# Nanobody changes against an anti-sigma factor antagonist

The target was an anti-sigma factor antagonist from Alphaproteobacteria.

Target sequence: MNHNKRFSMKYAIDSTPEKIYITIEGRLTYTDYNTFNYITNAIGEYDNQQCVIDLAEVDFIDSAGLGMLLLARDKVSKNKGQIIIKSPQGQVNKMLELSKFDTIFLIER

Starting nanobody, numbered sequentially rather than by an antibody scheme: QVQLQESGGGLVQPGGSLRLSCAASGDVSRILMMGWYRQSPGKQRELVATIGRKGNTKHVYSVKGRFTISRENAKNAWYLQMNSLKPEDTGVYYCHALVNRESESWGQGTQVTVSS

Predicted structure:
């Protein structure tokens, strides 16, 4: 059992031509930028693909993490896809509300 | 599961060339994207190049024009052709796969040393 929790971002991708479903676990912060880039390089392989980013297991996001979500939206939009943020919890949901992400993302709670 | 095995590293003089190879086995049809990463002494692992399922490639600025990522689908193999090598290219090079319905897979690394 970890005495001081150290999280790297963990993720899983389930991709079909119609939909890419991305599950993220842990934290989404500045230190996760390189790992998040692996994910965003996979977004947009197919035109008109729906992209879901499931945040249910994310317990912390910082301003860099918000920027990463915006990068993902830009990549999805370039291929005429749709992006959905799903199930933000606790601090993550509060950050999305304070940053007015509901005005620029579809967020399914 | 996907397993990755690198080869082709070695010692080379500045200006020389090497070709790294990455062989994939297991559930290879689930690979979404392949990449080459490197770790220089005392530094963090960094991206070098990626290639997507559709064949689109990306190279970081420091290697553009010198390195080329490619693949050979019949052999489930990916390559990094490294030309005009410089001492700052010295490091351990890792093959990386982003795998559908899994997180990721890494090779064990192959050493590249560029020295006189």
């Amino acid at each position: 059992m970890n005495h001081n929790k150290r999280f790297s971002m963990k993720y899983a991708i389930d991709s079909t031509p119609e939909k890419i479903y991305i599950t993220i676990e842990g934290r989404l912060t500045y230190t996760d930028y390189n790992t998040f880039n692996y994910i965003t390089n996979a977004i947009g392989e197919y035109d008109n693909q729906q992209c879901v980013i499931d945040l249910a297991e994310v317990d912390f996001i910082d301003s860099a993490g918000l920027g990463m979500l915006l990068l993902a939206r830009d990549k999805v939009s370039k291929n005429k896809g749709q992006i959905i943020i799903k199930s933000p919890q606790g601090q993550v949901n509060k950050m999305l509300e304070l940053s007015k992400f509901d005005t620029i993302f579809l967020i399914e709670r | 599961q996907v397993q990755l095995q690198e080869s082709g590293g070695g010692l080379v003089q500045p200006g020389g060339s090497l070709r790294l190879s990455c062989a994939a086995s297991g559930d290879v049809s689930r690979i979404l994207m392949m990449g080459w990463y490197r770790q220089s002494p005392g530094k963090q692992r960094e991206l070098v190049a990626t290639i997507g399922r559709k064949g689109n490639t990306k190279h970081v600025y420091s290697v553009k024009g010198r390195f080329t990522i490619s693949r050979e689908n019949a052999k489930n193999a990916w390559y990094l052709q490294m030309n005009s090598l410089k001492p700052e290219d010295t490091g351990v090079y890792y093959c990386h796969a982003l795998v559908n319905r899994e997180s990721e897979s890494w090779g064990q690394g192959t050493q590249v040393t560029v020295s006189s």

All structures and outcomes here were computed, and none was confirmed by experiment.

## The CDR2 and CDR3 loops

Step 1 combined K54R and K58R in CDR2 with R101F and E102R in CDR3, and scored below the starting design. Neither nanobody could be placed reliably on the target, so contacts offered no explanation.

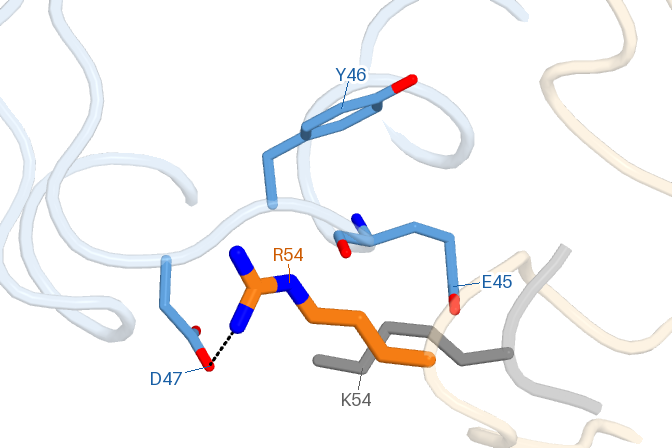
K54R near target Glu45, Tyr46 and Asp47, with the old side chain gray, the new one orange and target residues blue. Here and below, any dashes link polar atoms that lie close in one sampled model; a bond that most other predictions lack is treated as absent in the text.

Step 2 tried K54V and T57S in CDR2, for a predicted loss. The binding position stayed uncertain, and the starting design remained the running best.

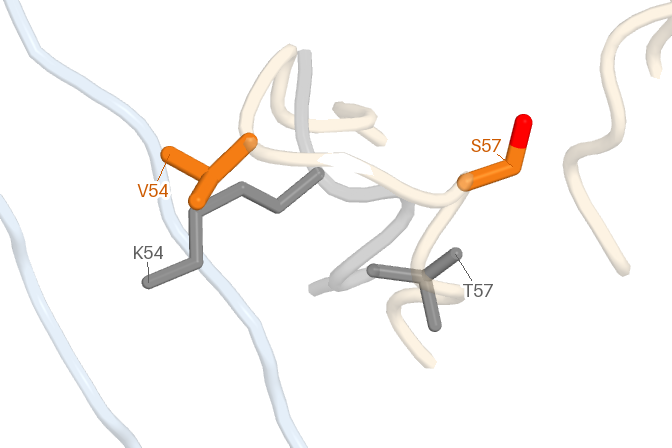
K54V and T57S, with no target residue close enough to draw.

Step 3 made K54V and G55R in CDR2 and L98I and N100Q in CDR3, and the modelled interface improved greatly. A defined complex appeared. Binder Val54 lay against target Tyr46, and binder Arg55 formed a salt bridge with target Asp47 and a hydrogen bond to the target's Gly44 backbone. Both used their own backbones to hydrogen-bond with target Glu45.

In CDR3, Ile98 nestled among target Tyr11, Ile13, Tyr38 and Ile39, while Gln100 rested on target Asp14 and hydrogen-bonded to the target's Ser15 backbone. A positive charge beside acids and a greasy side chain in a hydrophobic patch both made chemical sense, but no single change could be credited. All four entered the running best.

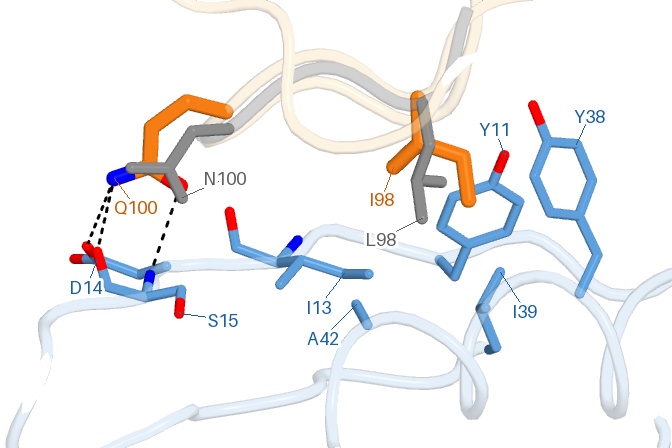
L98I and N100Q with target Tyr11, Ile13, Asp14, Ser15, Tyr38 and Ile39.

Step 4 paired L32N in CDR1 with I98F, giving a large predicted loss. Binder Leu32 and Ile98 had both leaned on target Ile13, and the variant had no dependable placement. Making one polar and the other bulkier may have spoiled that shared hydrophobic contact.

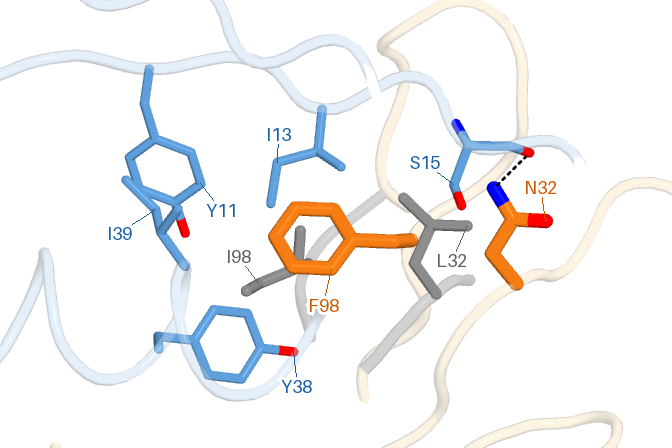
I98F and L32N with target Tyr11, Ile13, Ser15 and Tyr38.

Step 5, with V54F, T57N, I98R and S103A, scored far below the running best. The complex became uncertain, including binder Val54's contact with target Tyr46 and binder Ser103's backbone bond to target Tyr11. Putting a charge into the hydrophobic site at binder position 98 was a plausible cause, though not an isolated one.

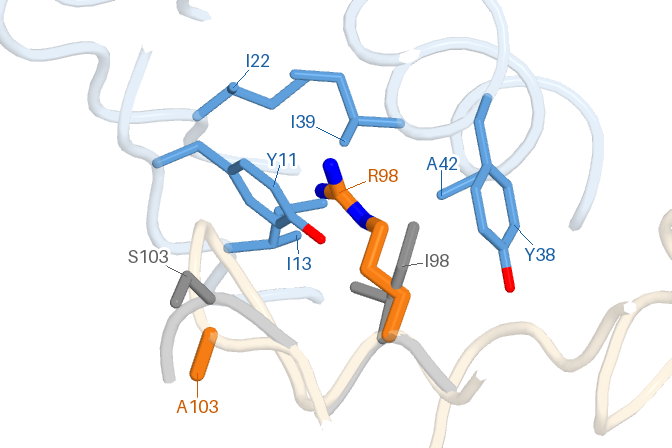
I98R and S103A with target Tyr11, Ile13, Tyr38 and Ile39.

Step 6 introduced T57S and S103G, which together were expected to enhance affinity substantially. Binder Thr57 had only grazed target Glu45, whereas Ser57 hydrogen-bonded to it through both backbone and side chain. The binder's Asn56 and Leu32 also gained backbone bonds, to target Glu45 and Tyr46 respectively. In exchange, binder Gly103 lacked serine's bond to target Tyr11, and binder Ile98 left target Ile39.

Dropping threonine's methyl group may have let CDR2 close around the carboxylate. T57S had brought no gain alongside K54V in step 2, so any benefit probably depended on the surrounding residues. Both changes were carried forward.

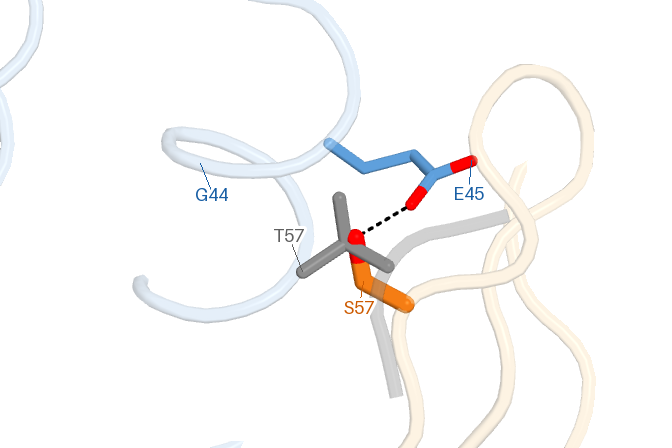
T57S beside target Gly44 and Glu45.

## The face around target Tyr38 and Glu45

Step 7 made M33L in CDR1 and N56G in CDR2, and the modelled interface deteriorated sharply. Binder Met33 had spanned target Tyr38, Asn41, Ala42 and Glu45, but leucine kept only Asn41. Binder Gly56 lost the backbone bond to target Glu45. Other binder contacts with target Tyr11, Tyr38 and Tyr46 disappeared, despite a new bond from binder Arg55 to target Asn79. Shorter reach and a floppier loop could both have contributed.

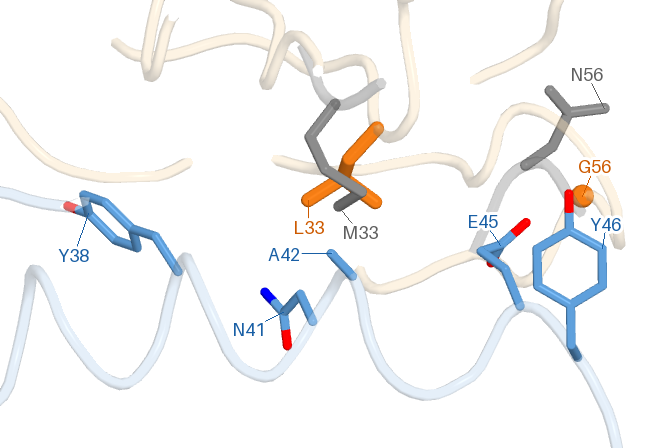
M33L and N56G with target Tyr38, Asn41, Ala42, Glu45 and Tyr46.

Step 8 tested H96V alone, at the base of CDR3, and produced a predicted gain. Histidine had touched and hydrogen-bonded to target Tyr38. Valine kept the packing, with the hydrogen bond now coming from its backbone. The binder also added backbone bonds from Met33 to target Tyr38 and from Leu47 to target Asn34, while its Leu32 reached target Ser15. The smaller side chain probably let the tyrosine settle more closely against the nanobody. Val96 joined the running best.

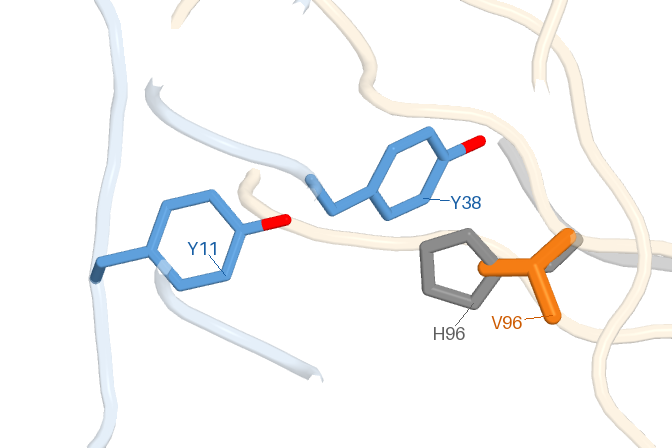
H96V beside target Tyr11 and Tyr38.

Step 9 changed all three loops with L32F, R53Y, R55L and R101H, and was predicted to impair binding severely. No reliable complex remained. Binder Arg55 and Arg101 had formed salt bridges with target Asp47 and Asp14 respectively, so losing their charges was a likely factor. The new aromatic rings may also have fitted poorly.

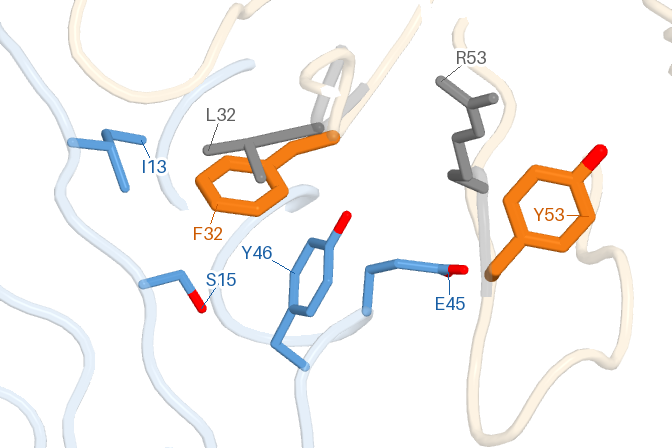
L32F and R53Y with target Ile13, Ser15, Glu45 and Tyr46.

Step 10, M33V alone, scored below the running best. Valine retained the contacts with target Tyr38, Asn41 and Ala42 but fell short of Glu45. Binder Leu32 lost its hold on target Tyr46, and binder Asn56 its bond to target Glu45, although binder Thr50 and Arg55 picked up contacts. Together with step 7, this suggested that methionine's long, flexible chain suited the site better than a branched one.

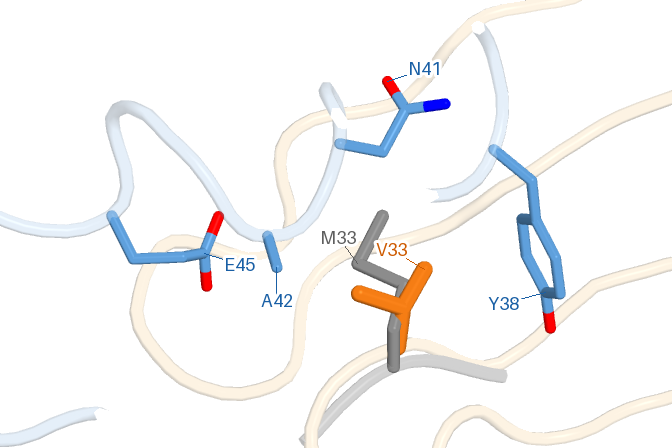
M33V with target Tyr38, Asn41, Ala42 and Glu45.

Step 11 brought in G35Y, T50Y, N56Y and I98W, for a heavy predicted loss. Binder Gly35, Thr50 and Ile98 had all contacted target Tyr38, and the variant could not be positioned with confidence. So many large rings probably overcrowded a close-fitting surface.

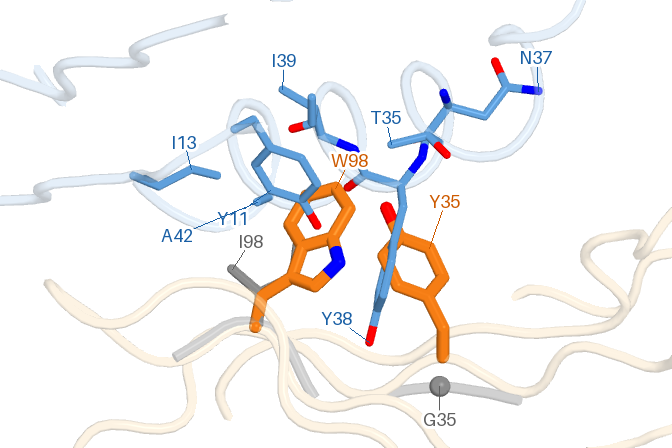
I98W and G35Y with target Tyr11, Ile13, Asn37 and Tyr38.

## Along CDR3

Step 12 reversed a charge with E102R and left predicted binding essentially unchanged. Neither side chain touched the target consistently, which probably explained the tolerance, and only binder Leu32's contact with target Ser15 dropped away. The running best kept Glu102.

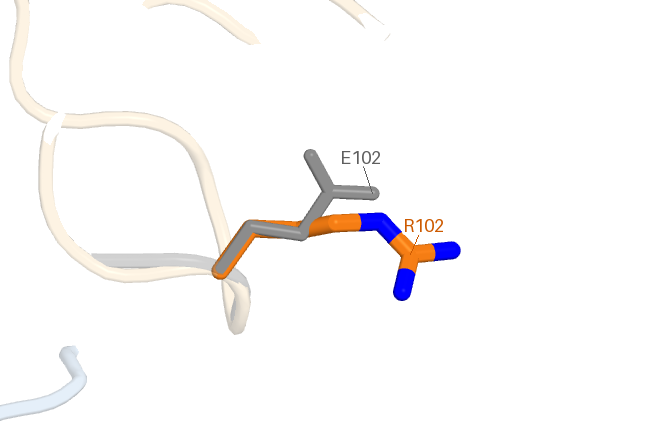
E102R, with no target residue near enough to show.

In step 13, V99L was expected to reduce affinity. Valine and leucine each just brushed target Ile13, so the contacts did not explain the result.

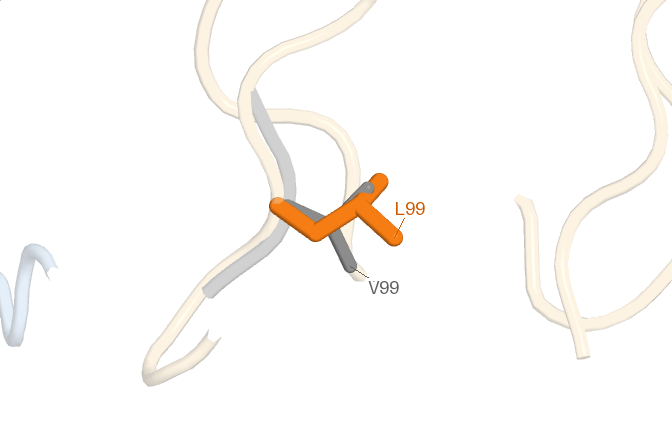
V99L, with no target residue within drawing range.

Step 14 tried I98F by itself, and the modelled interface deteriorated drastically. Isoleucine had fitted between target Tyr11, Ile13 and Tyr38, but phenylalanine left no trustworthy complex. Since both are hydrophobic, size or shape was the likely problem. That reading also fitted the losses in variants carrying arginine or tryptophan here.

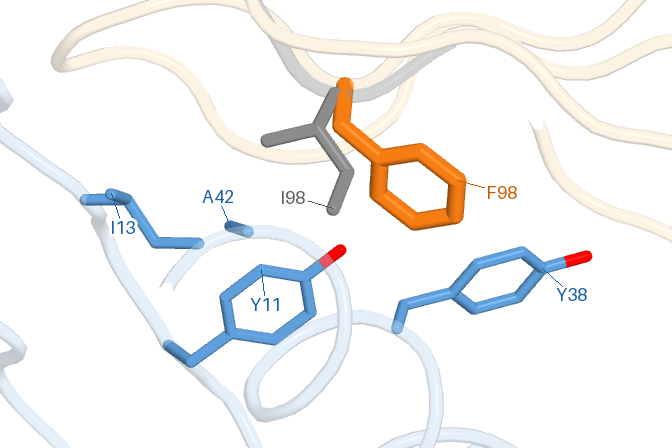
I98F among target Tyr11, Ile13, Tyr38 and Ala42.

## CDR1 and the CDR2 turn

Step 15 combined L32M, R53Y, R55N and S57N, and scored far below the running best. The nanobody moved to another site, with its Met32 against target Met95, Leu98 and Ser99 and its Tyr53 backbone bonded to target Ser63. Binder Asn55 and Asn57 found no lasting partners. Disrupting the hold on target Glu45 and Asp47 may have released the original arrangement.

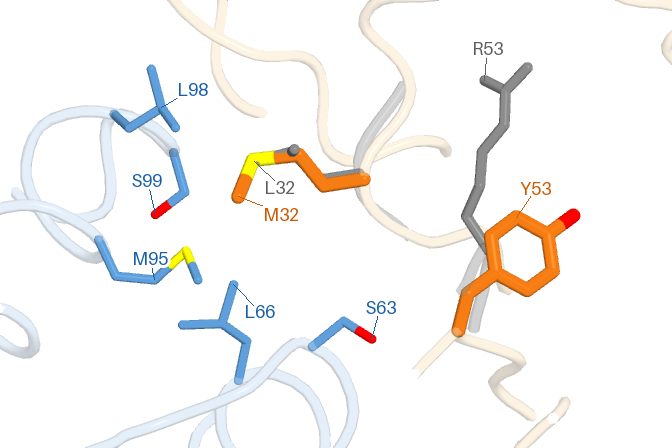
L32M and R53Y with target Ser63, Met95, Leu98 and Ser99.

Step 16 made I31L and N56S, and a large predicted loss followed. Binder Ile31 had only skimmed target Tyr46, while binder Asn56 had bonded to target Glu45 through its backbone. The variant's placement was uncertain, which these contacts did not readily explain. Asparagine may have helped shape the turn, but it was never changed alone.

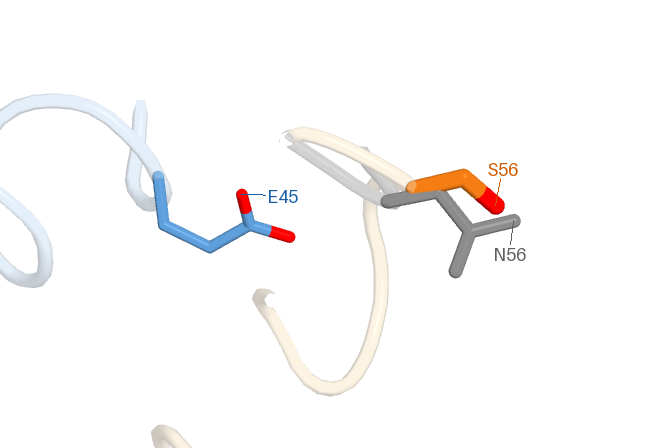
N56S beside target Glu45.

Step 17, G35K in CDR1, was predicted to impair binding greatly. Glycine's backbone had hydrogen-bonded to target Tyr38. Lysine instead formed a salt bridge with target Asp54 and a hydrogen bond with target Ser87, in a different binding arrangement. The original site probably lacked room for a long side chain, consistent with the tyrosine tried in step 11.

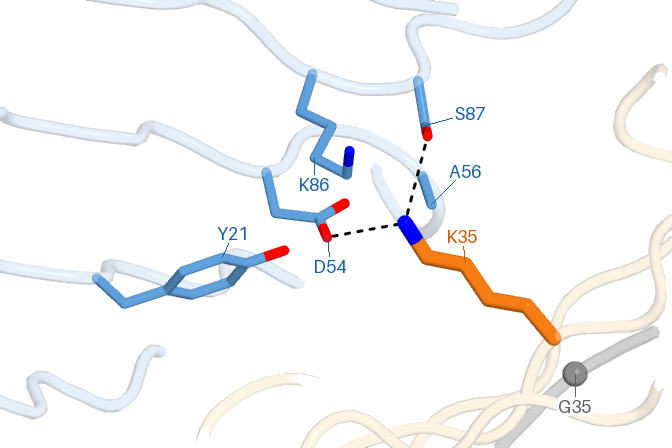
G35K with target Tyr21, Asp54, Lys86 and Ser87.

Step 18 reworked CDR2 with G52D, R53K, N56L and S57A, and scored far below the running best. Binder Arg53, Asn56 and Ser57 had all hydrogen-bonded to target Glu45, and the variant had no well-defined position. Adding an acid beside that glutamate while removing serine's hydroxyl plausibly undermined the site.

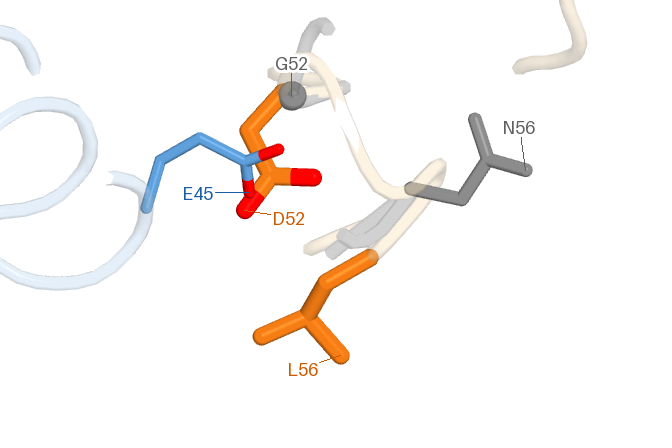
G52D and N56L beside target Glu45.

## The whole interface

The best design came from step 8 and carried K54V, G55R, T57S, H96V, L98I, N100Q and S103G. It scored far above the start, with a confidently modelled interface.

Final sequence: QVQLQESGGGLVQPGGSLRLSCAASGDVSRILMMGWYRQSPGKQRELVATIGRVRNSKHVYSVKGRFTISRENAKNAWYLQMNSLKPEDTGVYYCVAIVQREGESWGQGTQVTVSS

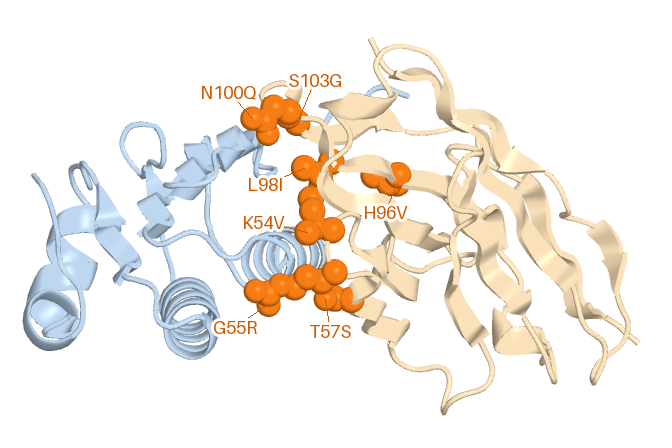
The final complex, with the target pale blue, the binder pale orange and side chains that differ from the start as orange spheres.

The predictions favored a close fit around target Tyr38, with compact Val96, side-chain-free Gly35 and long, flexible Met33 on the binder. Binder Ile98 suited the adjoining hydrophobic patch of target Tyr11 and Ile13, and binder Leu32 linked target Ile13 to Tyr46. The framework helped too, with Tyr37 and Leu47 against target Tyr38 and Tyr61 bonded to target Asn41.

On the polar side, they favored binder residues 53 to 57 wrapping target Glu45 in backbone hydrogen bonds, assisted by Ser57's hydroxyl. Binder Arg55 and Arg101 supplied positive partners for target Asp47 and Asp14, with binder Gln100 also bonding to Asp14, although none of these was tested singly.

The predictions argued against bulk at binder positions 35 and 98, branched replacements for Met33, leucine at 99 and wholesale changes to the CDR2 turn. Binder position 102 tolerated either charge.